Mutating a minibinder against a GntR family regulator

The target was a GntR family transcriptional regulator from Enterobacteriaceae.

Target sequence: MENKGVVKSNITLTELSSCTSRNKNVLNHLRTEILDQKYLLRTVLRIGEIAERLQVSATPVREALLQLVGEGLVDFEHQKGFAIKLRSARSIMELYKLSEAITTSHLSSMPTNEISELKGLTNVSLHSLPHDEAVKFVENIYFCIFDPKHYPESYRMISRIIACTHIVRREIFANKSNAEELVCIYQSINASLIGKNHKDAIIGFQKAYKSESKYIESAIISLATRHLI

Starting binder sequence: PSKAERQLIDIKETVKNMKSILEGYSKEIKPQVEEVYDQYKNEGKPKKESVEAVKREFGILEKIKNIVTKSLIKKTDQYLKDN

Folding the sequences together gives this model.
Amino acid sequence: MENKGVVKSNITLTELSSCTSRNKNVLNHLRTEILDQKYLLRTVLRIGEIAERLQVSATPVREALLQLVGEGLVDFEHQKGFAIKLRSARSIMELYKLSEAITTSHLSSMPTNEISELKGLTNVSLHSLPHDEAVKFVENIYFCIFDPKHYPESYRMISRIIACTHIVRREIFANKSNAEELVCIYQSINASLIGKNHKDAIIGFQKAYKSESKYIESAIISLATRHLI
Amino acid sequence: PSKAERQLIDIKETVKNMKSILEGYSKEIKPQVEEVYDQYKNEGKPKKESVEAVKREFGILEKIKNIVTKSLIKKTDQYLKDN
């Protein structure tokens, strides 16, 4: 079987940032750095320092940072400037709940023939997935369900939720036991989607939400303290 | 820089970053505290669910502070042992 799941019809967050025009090079570069956790939480993002490092003027940097505020990845605070956004547990839980609600609603309303035509899903071995690969596997399932060609608005919404929860997801998956539990759940979801069983997939996403929500508090604590201990 | 200087710089930066994280997280949970107060003003009693959510957030703040404080004490003890 050709493994079509690796983003042939869908651009991942990383590929989107690399495939855009040079006009958005600063925005895509900064977004990638934030998602890859190149900055400590609450780091002040200084326009002058970024402009010097990237060899650009201040204007495209300011514009990129304002766009990232709109994307929910950066805070702008009067008198303090731009900073990496740190979300509360309630905010992250709400985003996970919204992801589950949008995904299950979408699957429930899809005609049966569209479920049969989902593309880009991969069968991955559950054995010893590195946590970055596990995160990509999980996120790819969401991007495959919301085909941007047919559901551009839903894709936009799920993409925002995935981006805003990405650093918490990476932290959850950095714990081997949590990663094994969640990969198992998402592999079952993936198998249900490949086997065209949307009802089992919906049950799987509900199970995933219940499991993920257990780890959000500890993940936030770990993210906040990891570089301070 | 000397070993002692590197240790003291690490302690300084850890305190600075702890303060920034605690302030940022407190800012993120402030609207939840205001929600509880508004429910009391408007309905005579806040929702139990809202109070429990705020308590959970305060627990997260406490754990962050305790973890980093323990690390700072350990770093300080190591400095004294080495110097």

Every structure and binding outcome here was predicted by computer, and none was measured.

The first variant changed the binder's E to S at position 57 and I to V at position 64, and was predicted to bind far less tightly than the start. E57 had hydrogen-bonded to the backbone of target A89 and R90, while the shorter serine made no lasting contact. V64 still met target I221, A224 and T225, so position 57 looked the likelier cause.

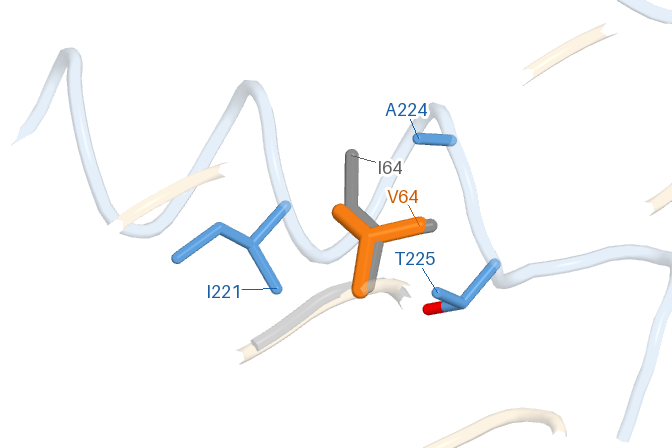
I to V at binder position 64 beside target I221, A224 and T225, with the old side chain gray, the new one orange and target residues blue. Dashes in these pictures mark polar contacts in a single prediction; the text goes by what most predictions agree on, which may be fewer bonds.

With N to D at position 17, I to A at 21 and I to V at 60, predicted affinity fell sharply. D17 and V60 kept their predecessors' partners. Binder I21, however, had rested against target A224 and L228, and alanine only grazed A224, probably leaving that nonpolar patch poorly covered.

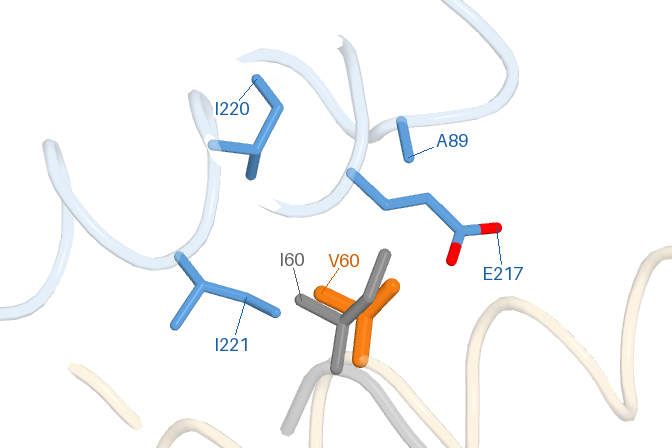
I to V at position 60, near target E217 and I221.

Next came I to V at position 29 and E to L at 57, which made modelled binding much worse. The binder could not be placed reliably, so there were no new contacts to read. I29 had only brushed target S88, whereas a leucine side chain could not supply E57's hydrogen bonds.

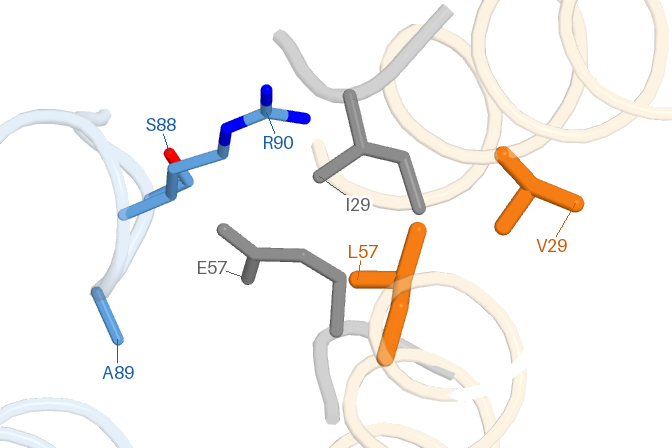
E to L at position 57 and I to V at 29, with target S88, A89 and R90.

Pairing R to E at position 56 with I to A at 64 was classed by the prediction as affinity-reducing. Binder R56 had lain against target M93 and formed a salt bridge with E217; glutamate offered that acid a like charge and hardly reached it. A64 also lost most of isoleucine's contact with the target helix. Either loss could have mattered.

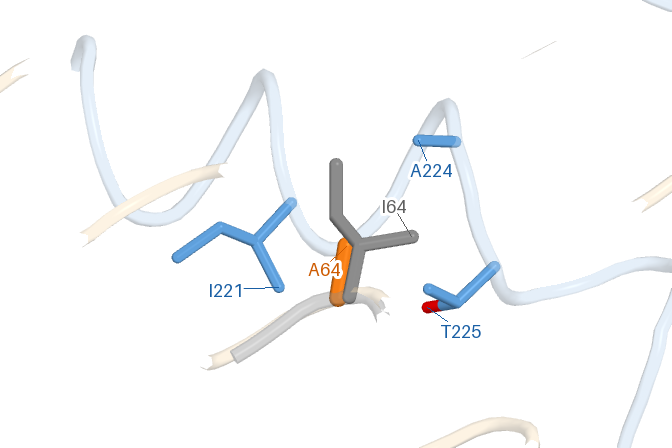
I to A at position 64, facing target I221, A224 and T225.

The variant with I to L at position 21 and E to Q at 57 was expected to bind far more weakly than the start. L21 kept contact with target A224 and L228, but Q57 lost the hydrogen bonds to A89 and R90. Glutamine is about the size of glutamate, which suggested that this loop's backbone preferred a charged acceptor.

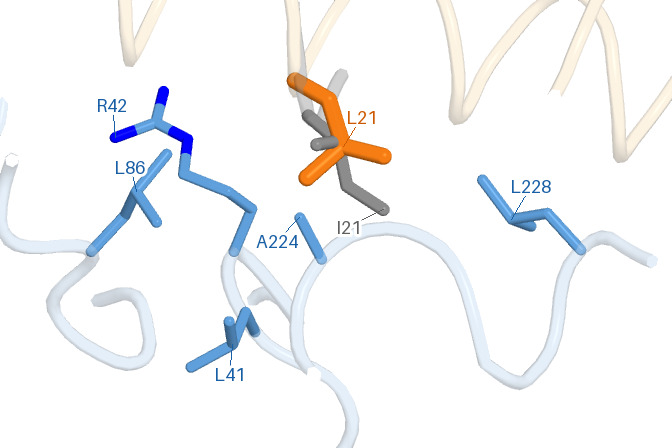
I to L at position 21, among target L41, R42, L86, A224 and L228.

When N became E at position 17 and E became V at 57, computed affinity dropped steeply, and no dependable bound structure emerged. N17 had touched target L228. Valine removed the carboxylate at 57, a plausible cause, though the two mutations could not be separated.

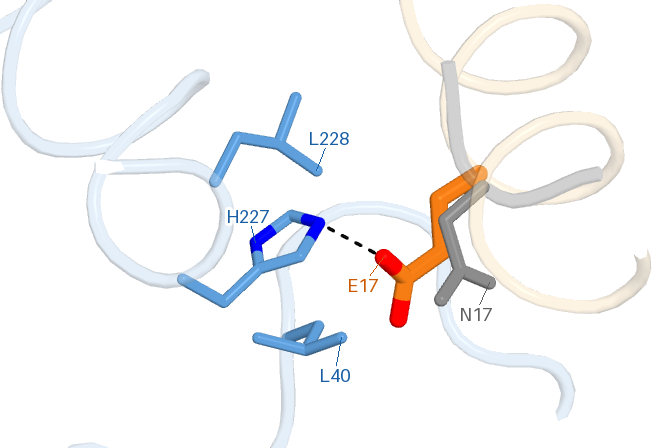
N to E at position 17, near target H227 and L228.

Another variant carried R to K at position 56 and S to Y at 71, and worsened predicted binding. Lysine kept the positive charge but not the salt bridge to target E217. Y71 leaned on target L228, giving up serine's hydrogen bond to that residue's backbone and its contact with I229. Charge or bulk alone apparently did not replace a well-placed polar group.

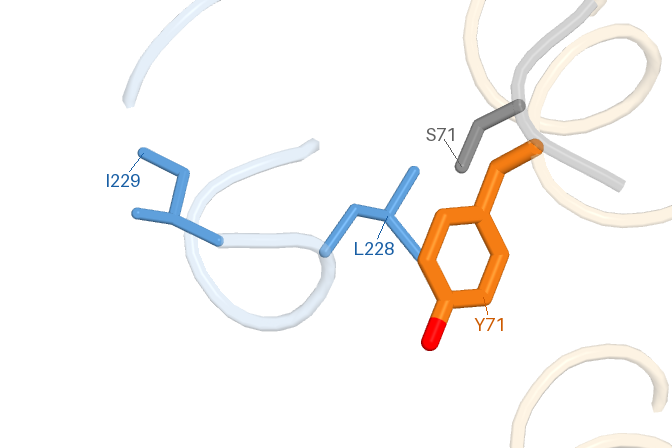
S to Y at position 71, beside target L228 and I229.

The combination of I to P at position 60 and I to A at 64 rated as strongly affinity-reducing in the model, with no trustworthy placement on the target. These isoleucines had together covered target E217, I221, A224 and T225. Besides shrinking that cover, the variant put proline in the binder's second helix, probably distorting it.

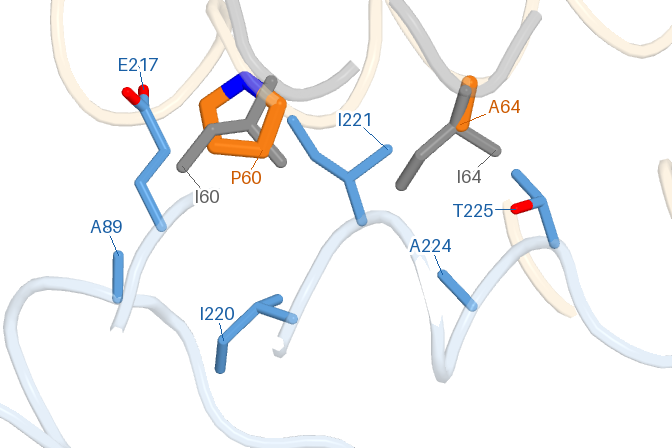
I to P at position 60 and I to A at 64, with target E217, I221, A224 and T225.

The variant with S to D at position 20, F to L at 58 and V to Y at 68 was predicted to bind more tightly, and became the best design so far. Binder S20 had only skimmed target R42, while D20 formed a salt bridge with K80. Y68 kept valine's contacts with target T225 and L228, added H227, and hydrogen-bonded to the backbone of A224. Nearby, binder I21 traded target L228 for L41 and L86. Position 58 had no stable contact either way, so the gain probably came from 20, 68 or both. Later variants kept all three mutations as their base.

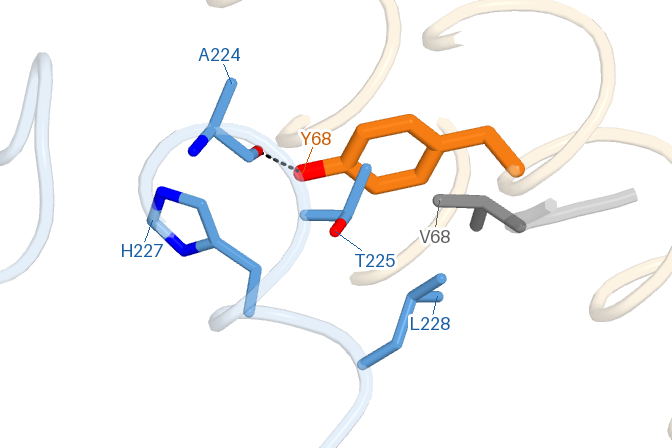
V to Y at position 68, against target A224, T225, H227 and L228.

With D to P at position 20, Y to K at 25 and E to Q at 57, modelled affinity sank far below the best design so far, and the binder's placement became uncertain. Y25 had lain on target L86 and S88 and hydrogen-bonded to the A89 backbone. That ring, the acid paired with target K80 and the E57 carboxylate all went at once, so none could be singled out.

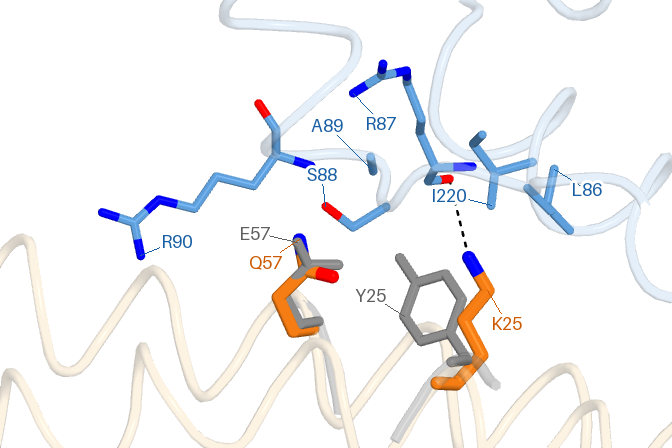
Y to K at position 25 and E to Q at 57, by target L86, S88, A89 and R90.

Then came D to G at position 20, Q to S at 32 and Y to H at 68, which weakened computed binding. G20 lost the salt bridge to target K80. H68 kept tyrosine's neighbours but hydrogen-bonded to target H227 instead of A224, and S32 gained a hydrogen bond to R90. The new bonds seemingly did not make up for the old.

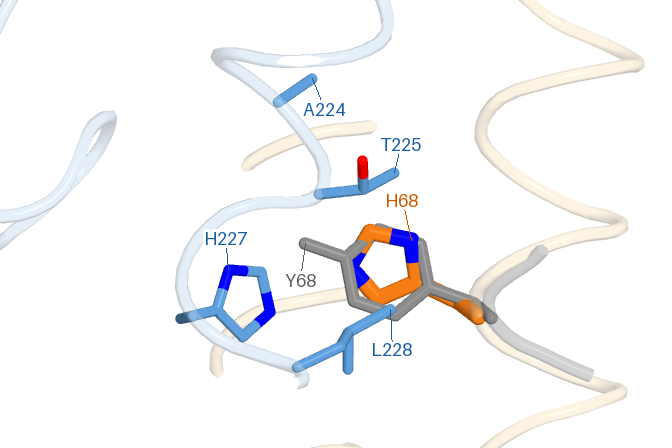
Y to H at position 68, with target A224, T225, H227 and L228.

D to Q at position 20 with Y to V at 68 also fell in the predicted affinity-reducing class. Neutral Q20 made no bridge to target K80, and V68 gave up H227 and the bond to A224. L58 was still present, which supported the idea that the earlier gain involved position 20 or 68.

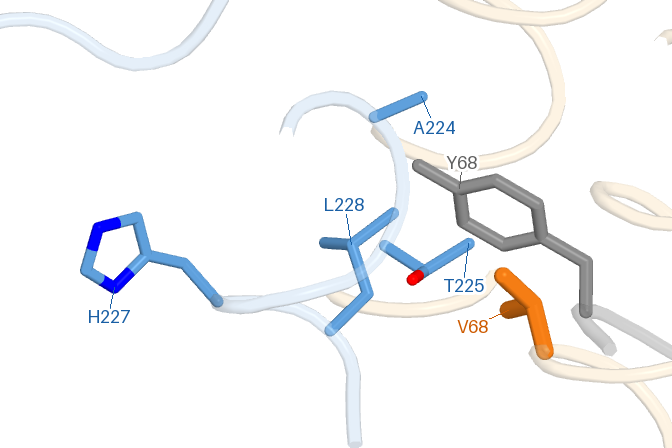
Y to V at position 68, near target A224, T225, H227 and L228.

The variant with K to R at binder position 19 and D to K at binder position 77 was expected to bind more tightly than the best design so far, and replaced it. Neither position held a lasting target contact before or after, so the contacts did not explain the gain. An effect on the binder's helices or overall charge was possible. Both mutations were carried forward.

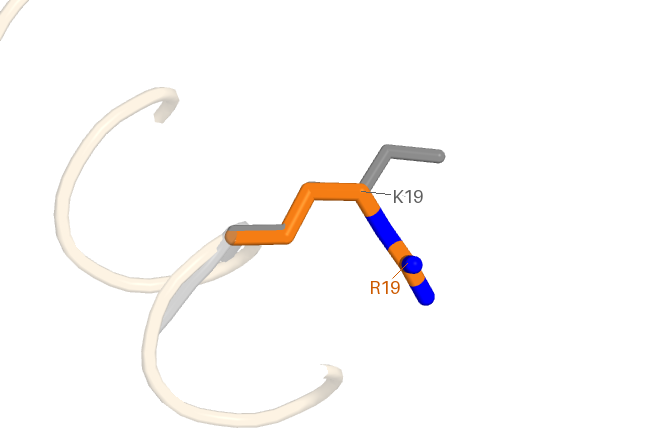
K to R at position 19, with no target residue close enough to draw.

Where Y became V at position 25 and E became I at 35, predicted affinity slipped. V25 still touched target L86 but lost S88 and the hydrogen bond to A89. Nonpolar I35 could not keep glutamate's salt bridge to target R90, and binder E28 lost its bridge to K85. The grip on this stretch of the target appeared to loosen.

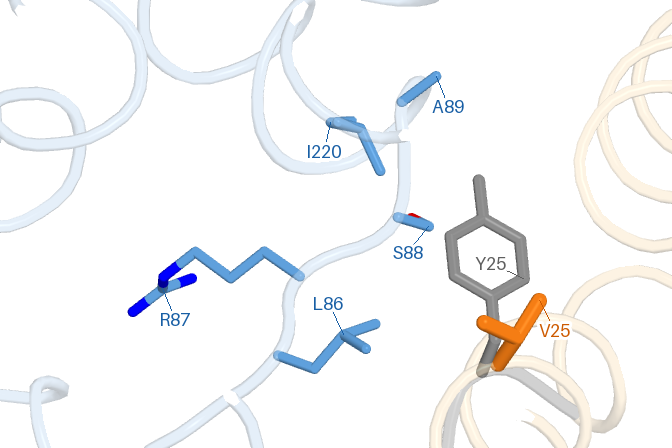
Y to V at position 25, beside target L86, S88 and A89.

A variant with N to L at position 17, Y to L at 25 and Q to W at 32 made modelled binding much worse. L17 stayed on target H227, and W32 spread over S88 as well as R90. Like valine, L25 held only target L86, and the bridge from binder E28 to K85 vanished again. The shared losses hinted that the tyrosine mattered, though it was never changed alone.

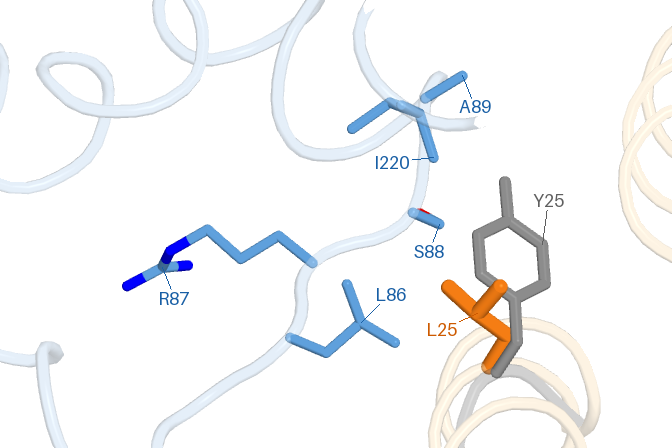
Y to L at position 25, next to target L86, S88 and A89.

The best design overall carried K to R at position 19, S to D at 20, F to L at 58, V to Y at 68 and D to K at 77. It was predicted to bind far better than the start, with a confidently modelled interface.

Final binder sequence: PSKAERQLIDIKETVKNMRDILEGYSKEIKPQVEEVYDQYKNEGKPKKESVEAVKRELGILEKIKNIYTKSLIKKTKQYLKDN

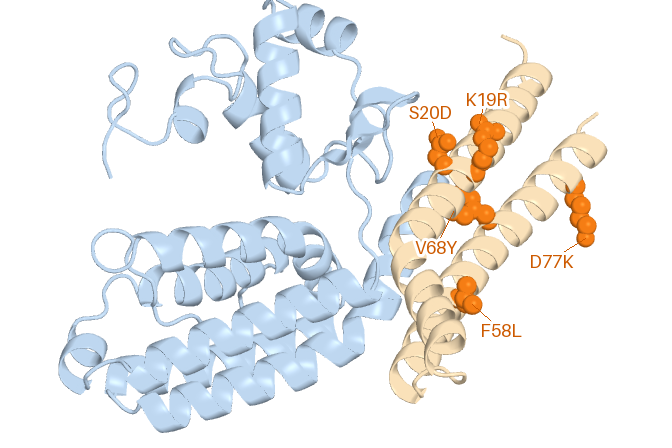
The whole final complex, with the target pale blue, the binder pale orange and side chains that differ from the start as orange spheres.

Along target L86 to R90, the predictions favor side chains that can bond to the backbone: glutamate at binder position 57 and tyrosine at 25. Every variant that replaced E57 fared far worse, although each had other mutations too. Against the target helix around I221 and A224, they favor large nonpolar residues at binder positions 21, 60 and 64, with a tyrosine at 68 reaching the A224 backbone.

Around those anchors, the predictions favor complementary charges: binder R56 for target E217, E35 for R90, E28 for K85, and an acid near K80, supplied in the final model by E23 rather than D20. They argue against alanine at 21 or 64, proline in the binding helices, and trading the hydrogen-bonding side chains at 25 and 57 for purely nonpolar ones.